Side-chain substitutions in an antibody Fv modelled against a HicB antitoxin

The target is a type II toxin-antitoxin system HicB family antitoxin from a Poribacteria bacterium, possibly a single domain of it: MVAMGYKDYIAHIFYSEEDGCFVGDLVGIRDIVCFHADSLEEIRTVFEETVNDYVLMCEELGRPAQKPVLENQAVAAG

The starting binder is an antibody Fv: VH: QVQLVQSGAEVKKPGSSVKVSCKASGGSRGISALSWVRQAPGQGLEWMGGIVPFPGNVNYAQKFQGRVTITADESTSTAYMELSSLRSEDTAVYYCARITFLDEEILLHVWGQGTTVTVSS VL: QSVLTQPPSVSEAPRQRVTISCSGSSSNIGTLRINWYQQLPGKAPKLLIYYDDHRVSGVSDRFSGSKSGTSASLAISGLQSEDEADYYCAAADISEFTVVFGGGTQLTVL

The site includes a helical stretch of the target from Glu42 to Leu61, the loop bearing Arg63, another loop from Arg30 to Ile32, and the strand residues Cys21, Val23, Cys34 and His36. Numbering is sequential along each chain and follows no antibody scheme. All structures and binding outcomes here come from computation, and none has been measured. Each step modifies the best design so far, called the template, and is compared with it.

Heavy-chain p.His109Tyr + light-chain p.Ser95Asp is predicted to be favorable for binding and becomes the template. Like the histidine, heavy-chain Tyr109 hydrogen-bonds to target Glu60 and lies against Glu60 and Leu61. Light-chain position 95 has no lasting contact in either form, and light-chain Ser57 loses its hydrogen bonds to the target backbone at Glu59 and Gly62. The larger ring may cover the helix end better, but the effects of the substitutions cannot be separated.

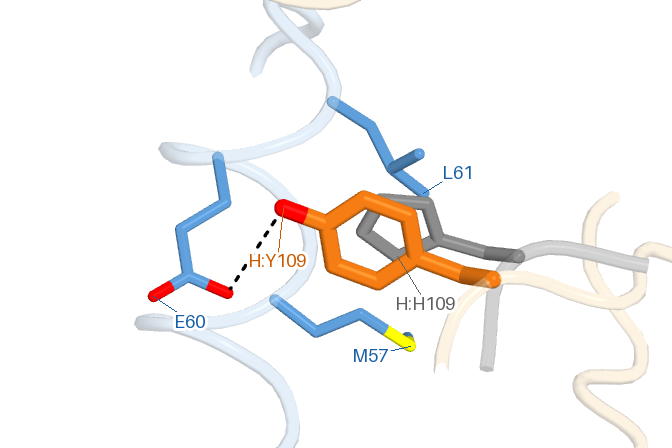
Heavy-chain p.His109Tyr is shown with the old side chain gray, the new one orange, and target Met57, Glu60 and Leu61 blue. Only one of the repeated predictions is pictured each time, with dashes for its possible hydrogen bonds; the description keeps to bonds found in a majority of the models.

The complex bearing light-chain p.Tyr51Trp is likely no different from the template in predicted affinity, so the template stands. The tyrosine only grazes target Arg63, whereas the broader indole rests against it. Heavy-chain Arg29 gains a salt bridge to target Glu49 while heavy-chain Glu104 loses its bridge to target Arg30, changes that may cancel.

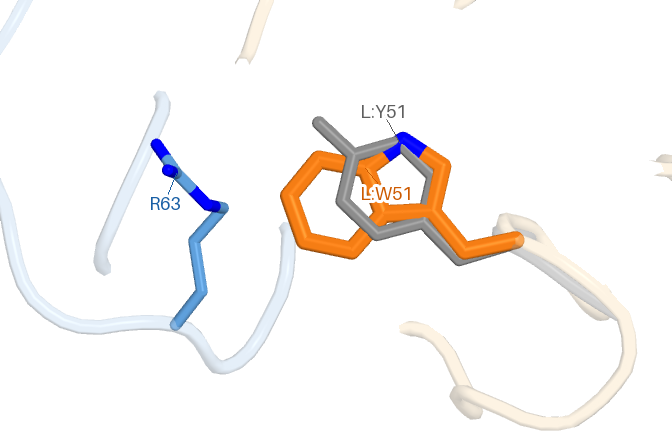
Light-chain p.Tyr51Trp is shown beside target Arg63.

Heavy-chain p.Phe101Gly + heavy-chain p.Leu102Ile + light-chain p.Tyr50Phe is flagged for a large predicted affinity loss and is dropped. In the template, heavy-chain Phe101 meets target Ile32 through both backbone and side chain, heavy-chain Leu102 contacts target Asp31, Met57 and Arg63, and light-chain Tyr50 hydrogen-bonds to the backbone of target Leu61. The variant cannot be placed reliably, so its contacts are unknown. Glycine may remove hydrophobic contact and loosen CDR-H3, although no substitution is isolated here.

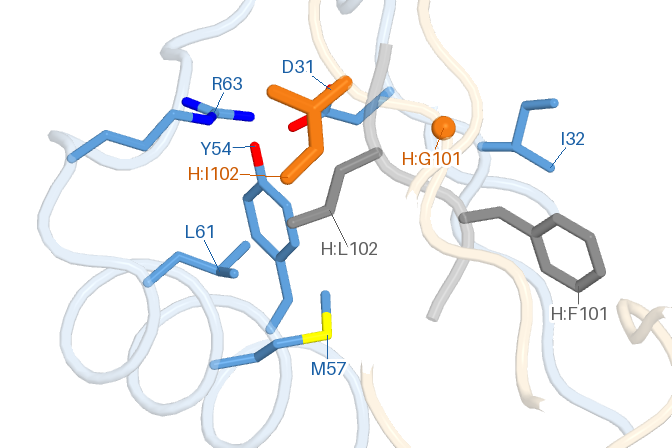
Heavy-chain p.Phe101Gly + p.Leu102Ile is shown with target Asp31, Ile32, Met57 and Arg63.

For this binder, heavy-chain p.Gly30Asn + light-chain p.Tyr50Glu + light-chain p.Ser57Gln is expected to hinder binding and is not kept. Light-chain Glu50 forms a salt bridge with target Arg63 but gives up the tyrosine's hold on target Leu61. Light-chain Gln57 lacks the serine's backbone hydrogen bond to target Glu60, and heavy-chain Tyr109 also loses its bond to that residue. Heavy-chain position 30 remains marginal. The new charge pair apparently cannot make up for a poorer fit around the helix end.

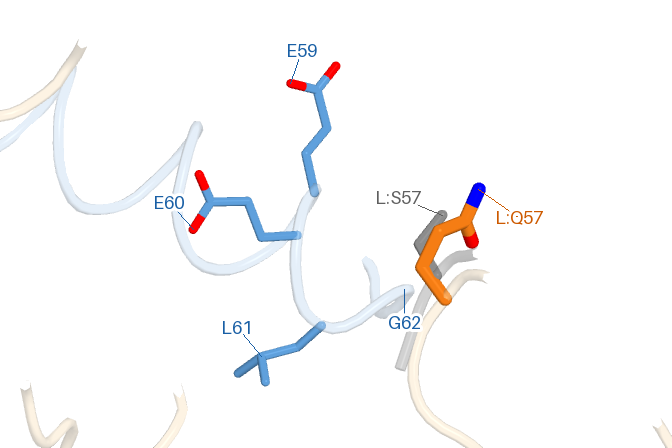
Light-chain p.Ser57Gln is shown with target Glu59 through Gly62.

If light-chain p.Arg33Lys is introduced, the computed verdict for binding is no change, and the template is retained. Neither basic side chain engages the target consistently from this CDR-L1 position.

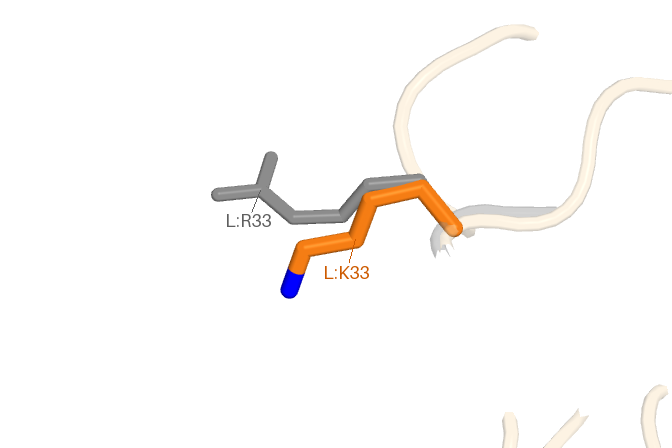
Light-chain p.Arg33Lys is shown with no target residue near enough to draw.

Heavy-chain p.Ser28Tyr + p.Gly30Thr + p.Arg98Lys is predicted to be neutral for binding and is set aside. In CDR-H1, Tyr28 stays against target Thr50 but trades the serine's hydrogen bond to it and contact with target Glu49 for a backbone hydrogen bond to target Asp53. Heavy-chain Thr30 hydrogen-bonds to target His36, which glycine does not, while heavy-chain position 98 has no steady partner before or after. Lost bonds from heavy-chain Gln1 and Glu104 to target Glu60 and Arg30, respectively, may offset the gains.

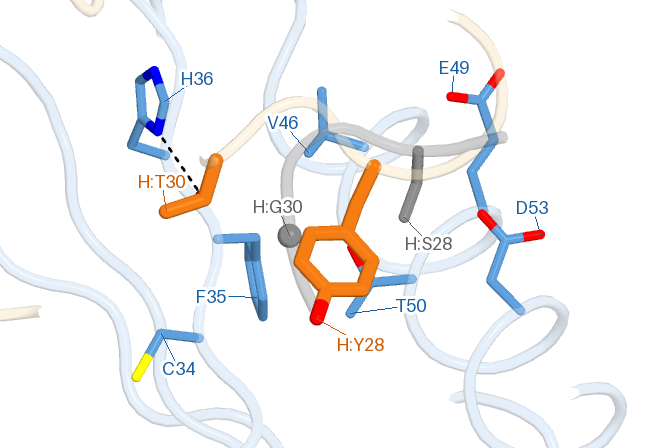
Heavy-chain p.Ser28Tyr + p.Gly30Thr is shown with target His36, Glu49, Thr50 and Asp53.

The modelled complex bearing heavy-chain p.Arg98Tyr + p.Tyr109Val is likely far looser than with the template, and the pair is discarded. Both new side chains reach target Met57, but heavy-chain Leu102 loses touch with it. Heavy-chain Val109 keeps target Leu61, yet, being short and nonpolar, cannot reproduce the tyrosine's hydrogen bond to target Glu60. Either that loss or crowding around the methionine could be responsible.

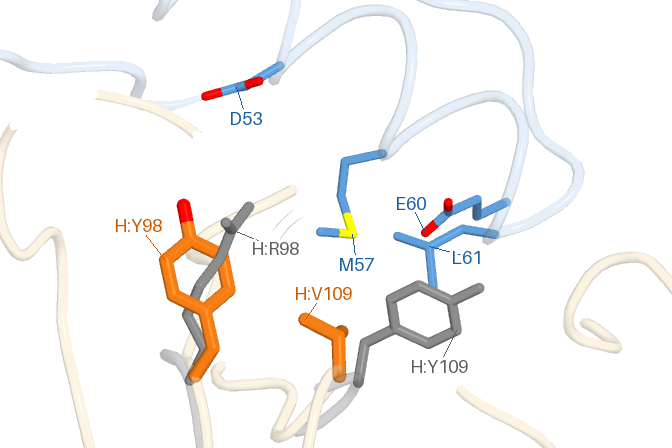
Heavy-chain p.Arg98Tyr + p.Tyr109Val is shown with target Asp53, Met57, Glu60 and Leu61.

Heavy-chain p.Phe54Trp is flagged as leaving predicted affinity about the same and is not adopted. This CDR-H2 phenylalanine lies against target Asp19, and the larger tryptophan also reaches target Val23. Extra bulk seems to earn little on the strand surface.

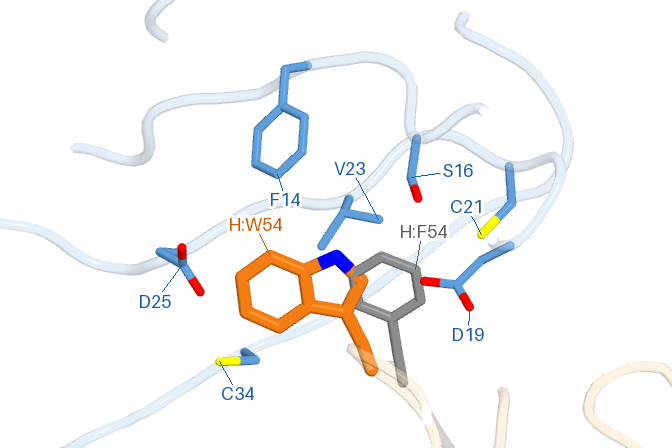
Heavy-chain p.Phe54Trp is shown with target Asp19, Cys21, Val23 and Cys34.

For this binder, light-chain p.Ser57Thr is computed to be binding-neutral, so serine stays. Threonine preserves the backbone pairing with target Glu60 and adds hydrogen bonds to the target backbone at Glu59, Glu60 and Gly62, while heavy-chain Glu104 loses its salt bridge. Either small hydroxyl side chain appears to suit the helix end.

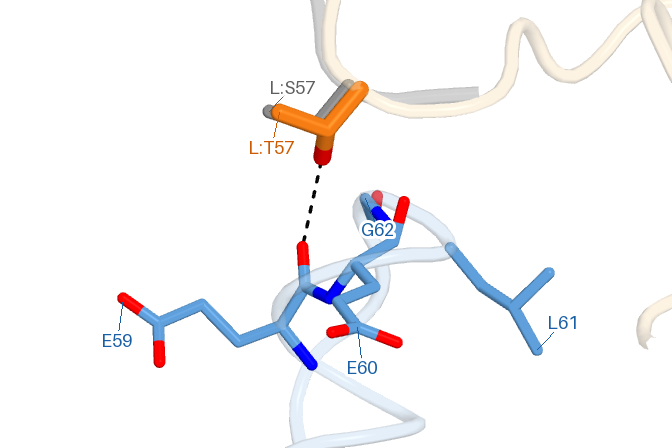
Light-chain p.Ser57Thr is shown with target Glu59 through Gly62.

If heavy-chain p.Ile31Val is introduced, the predicted verdict is no change in binding, and the template stands. Neither residue holds a stable contact with the target, so trimming a carbon here plausibly matters little.

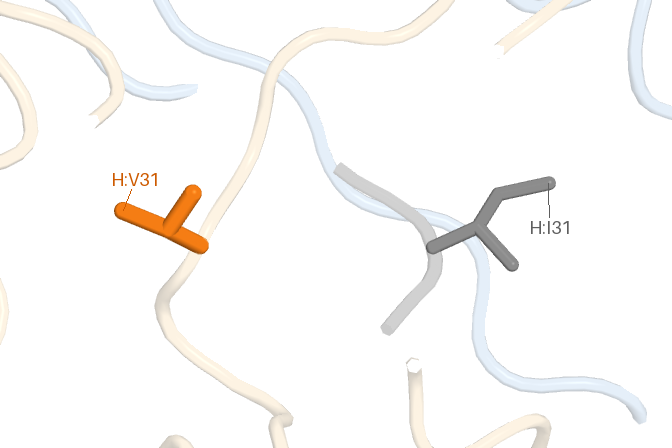
Heavy-chain p.Ile31Val is shown with the old binder laid onto the new pose and no target residue in range.

Heavy-chain p.Phe54Val is modelled as neutral for binding and is not carried forward from this step. Valine keeps the phenylalanine's contact with target Asp19 and also meets target Cys21 and His36. An aromatic ring therefore seems unnecessary here.

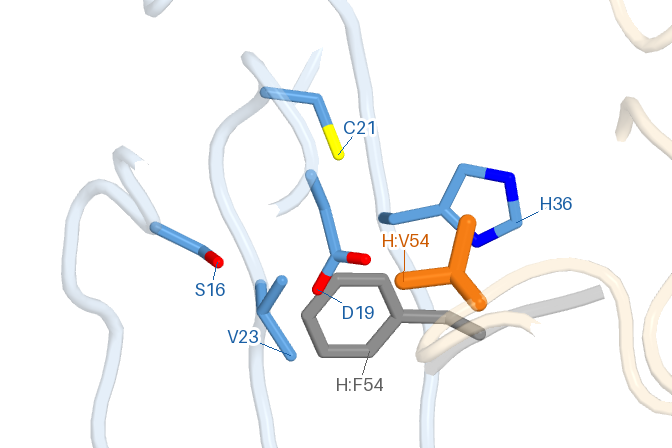
Heavy-chain p.Phe54Val is shown with target Asp19, Cys21, Val23 and His36.

The complex bearing heavy-chain p.Tyr109Leu + light-chain p.Ser57Trp is predicted to be much looser than with the template, and the pair is dropped. Both original residues hydrogen-bond to target Glu60. Leucine has no polar side-chain group, and tryptophan may be too large for the serine's place, but the variant yields no trustworthy binding geometry against which to check either idea.

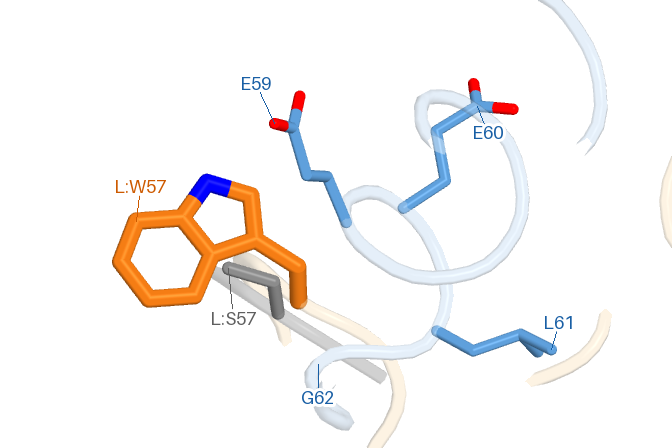
Light-chain p.Ser57Trp is shown with target Glu59 through Gly62.

Light-chain p.Tyr50Phe alone is flagged as making little difference to predicted affinity, and tyrosine stays. This framework position loses its hydrogen bond to the backbone of target Leu61, but the ring still rests on target Leu61 and Arg63. The hydroxyl thus appears dispensable, which suggests that the earlier large loss involving this substitution owes more to the changes at heavy-chain positions 101 and 102.

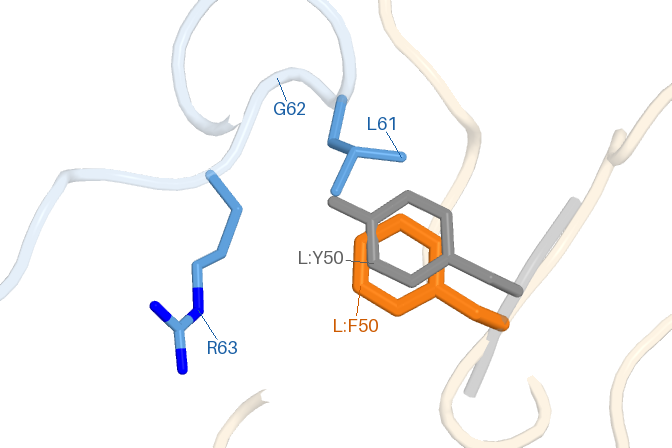
Light-chain p.Tyr50Phe is shown with target Leu61, Gly62 and Arg63.

For this binder, heavy-chain p.Thr100Asp is predicted to help binding, and it enters the template. Both threonine and aspartate lie against target Met57, and elsewhere heavy-chain Ser28 no longer rests on target Thr50. The gain belongs to this substitution, but the contacts do not explain it, as the added charge forms no salt bridge with the target.

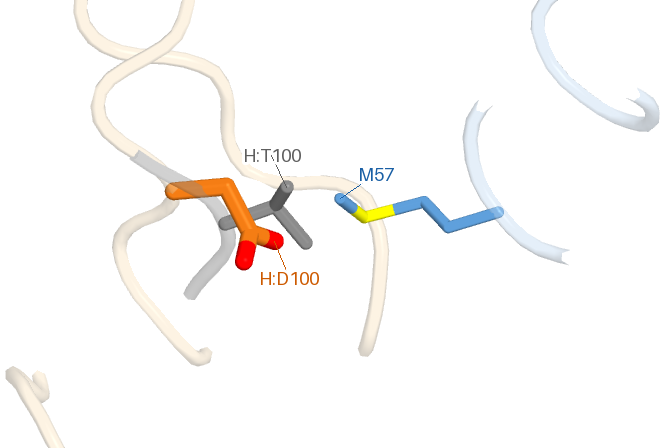
Heavy-chain p.Thr100Asp is shown beside target Met57.

If light-chain p.Tyr51Trp is introduced into this template, the computed verdict for binding is severe impairment, and it is rejected. As before, tryptophan settles against target Arg63, which tyrosine only brushes, so the contacts do not account for the loss. The templates differ only at heavy-chain position 100, suggesting that tolerance of the larger ring depends on that residue.

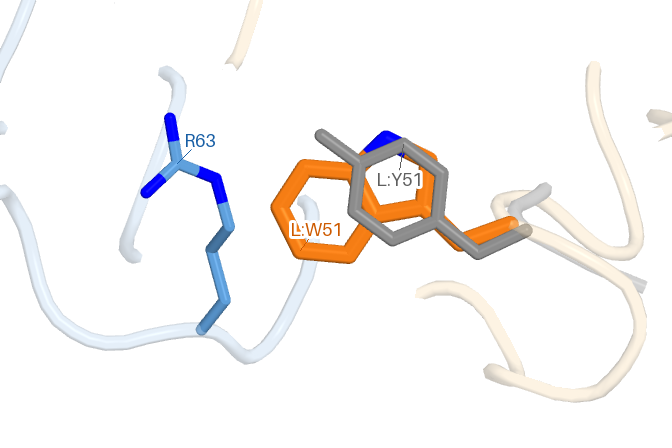
Light-chain p.Tyr51Trp is shown with target Arg63.

Heavy-chain p.Ser28Pro + p.Phe54Val + p.Phe101Ile is predicted to be favorable for binding and becomes the template. Heavy-chain Pro28 gives up the serine's backbone hydrogen bond to target Asp53 and lies along target Glu49, Thr50 and Asp53, while heavy-chain Arg29 gains a backbone hydrogen bond to target Glu49. Heavy-chain Val54 keeps target Asp19, Cys21 and His36 but loses Val23, and heavy-chain Ile101 preserves both the backbone pairing and the packing with target Ile32. Proline may stiffen CDR-H1 against the helix, but the credit goes to the combination.

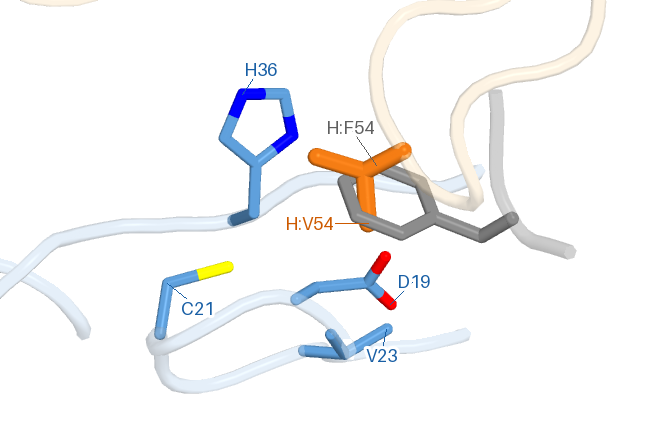
Heavy-chain p.Phe54Val is shown with target Asp19, Cys21, Val23 and His36.

The best design overall carries heavy-chain p.Ser28Pro + p.Phe54Val + p.Thr100Asp + p.Phe101Ile + p.His109Tyr and light-chain p.Ser95Asp. It is predicted to bind far better than the starting Fv, with a confidently modelled interface, and its sequence is: VH: QVQLVQSGAEVKKPGSSVKVSCKASGGPRGISALSWVRQAPGQGLEWMGGIVPVPGNVNYAQKFQGRVTITADESTSTAYMELSSLRSEDTAVYYCARIDILDEEILLYVWGQGTTVTVSS VL: QSVLTQPPSVSEAPRQRVTISCSGSSSNIGTLRINWYQQLPGKAPKLLIYYDDHRVSGVSDRFSGSKSGTSASLAISGLQSEDEADYYCAAADIDEFTVVFGGGTQLTVL

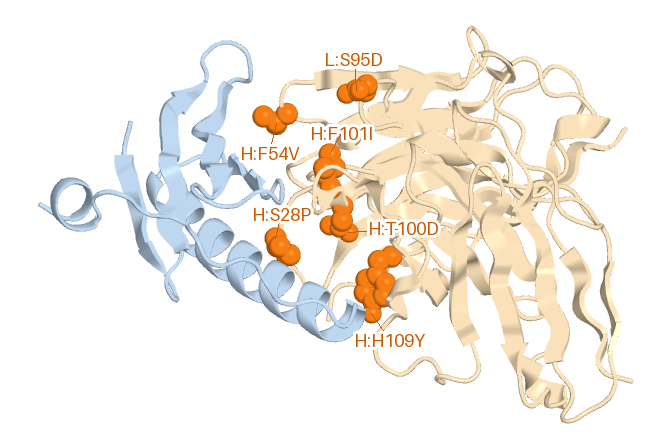
The whole final complex is shown with the target pale blue, the binder pale orange and the substituted side chains as orange spheres.

The predictions favor a binder that closely fits the helix end at target Glu60 and Leu61, using tyrosine at heavy-chain 109, tyrosine or phenylalanine at light-chain 50, and serine or threonine at light-chain 57. In CDR-H3 they favor aspartate at 100, a substantial hydrophobic residue at 101 against target Ile32, and leucine at 102. Heavy-chain Asp103 pairs with target Arg30 and Arg63, and heavy-chain Arg29 and Arg98 with target Glu42 and Asp53, respectively, although no step isolates these charges. Proline suits heavy-chain 28 in the final combination, and heavy-chain 54 accepts hydrophobic side chains of varied size.

The predictions disfavor tryptophan at light-chain 51 once heavy-chain Asp100 is present. On the evidence of combined substitutions only, they also disfavor glycine at heavy-chain 101 with isoleucine at 102, aliphatic residues at heavy-chain 109, glutamate at light-chain 50, and long or bulky side chains at light-chain 57.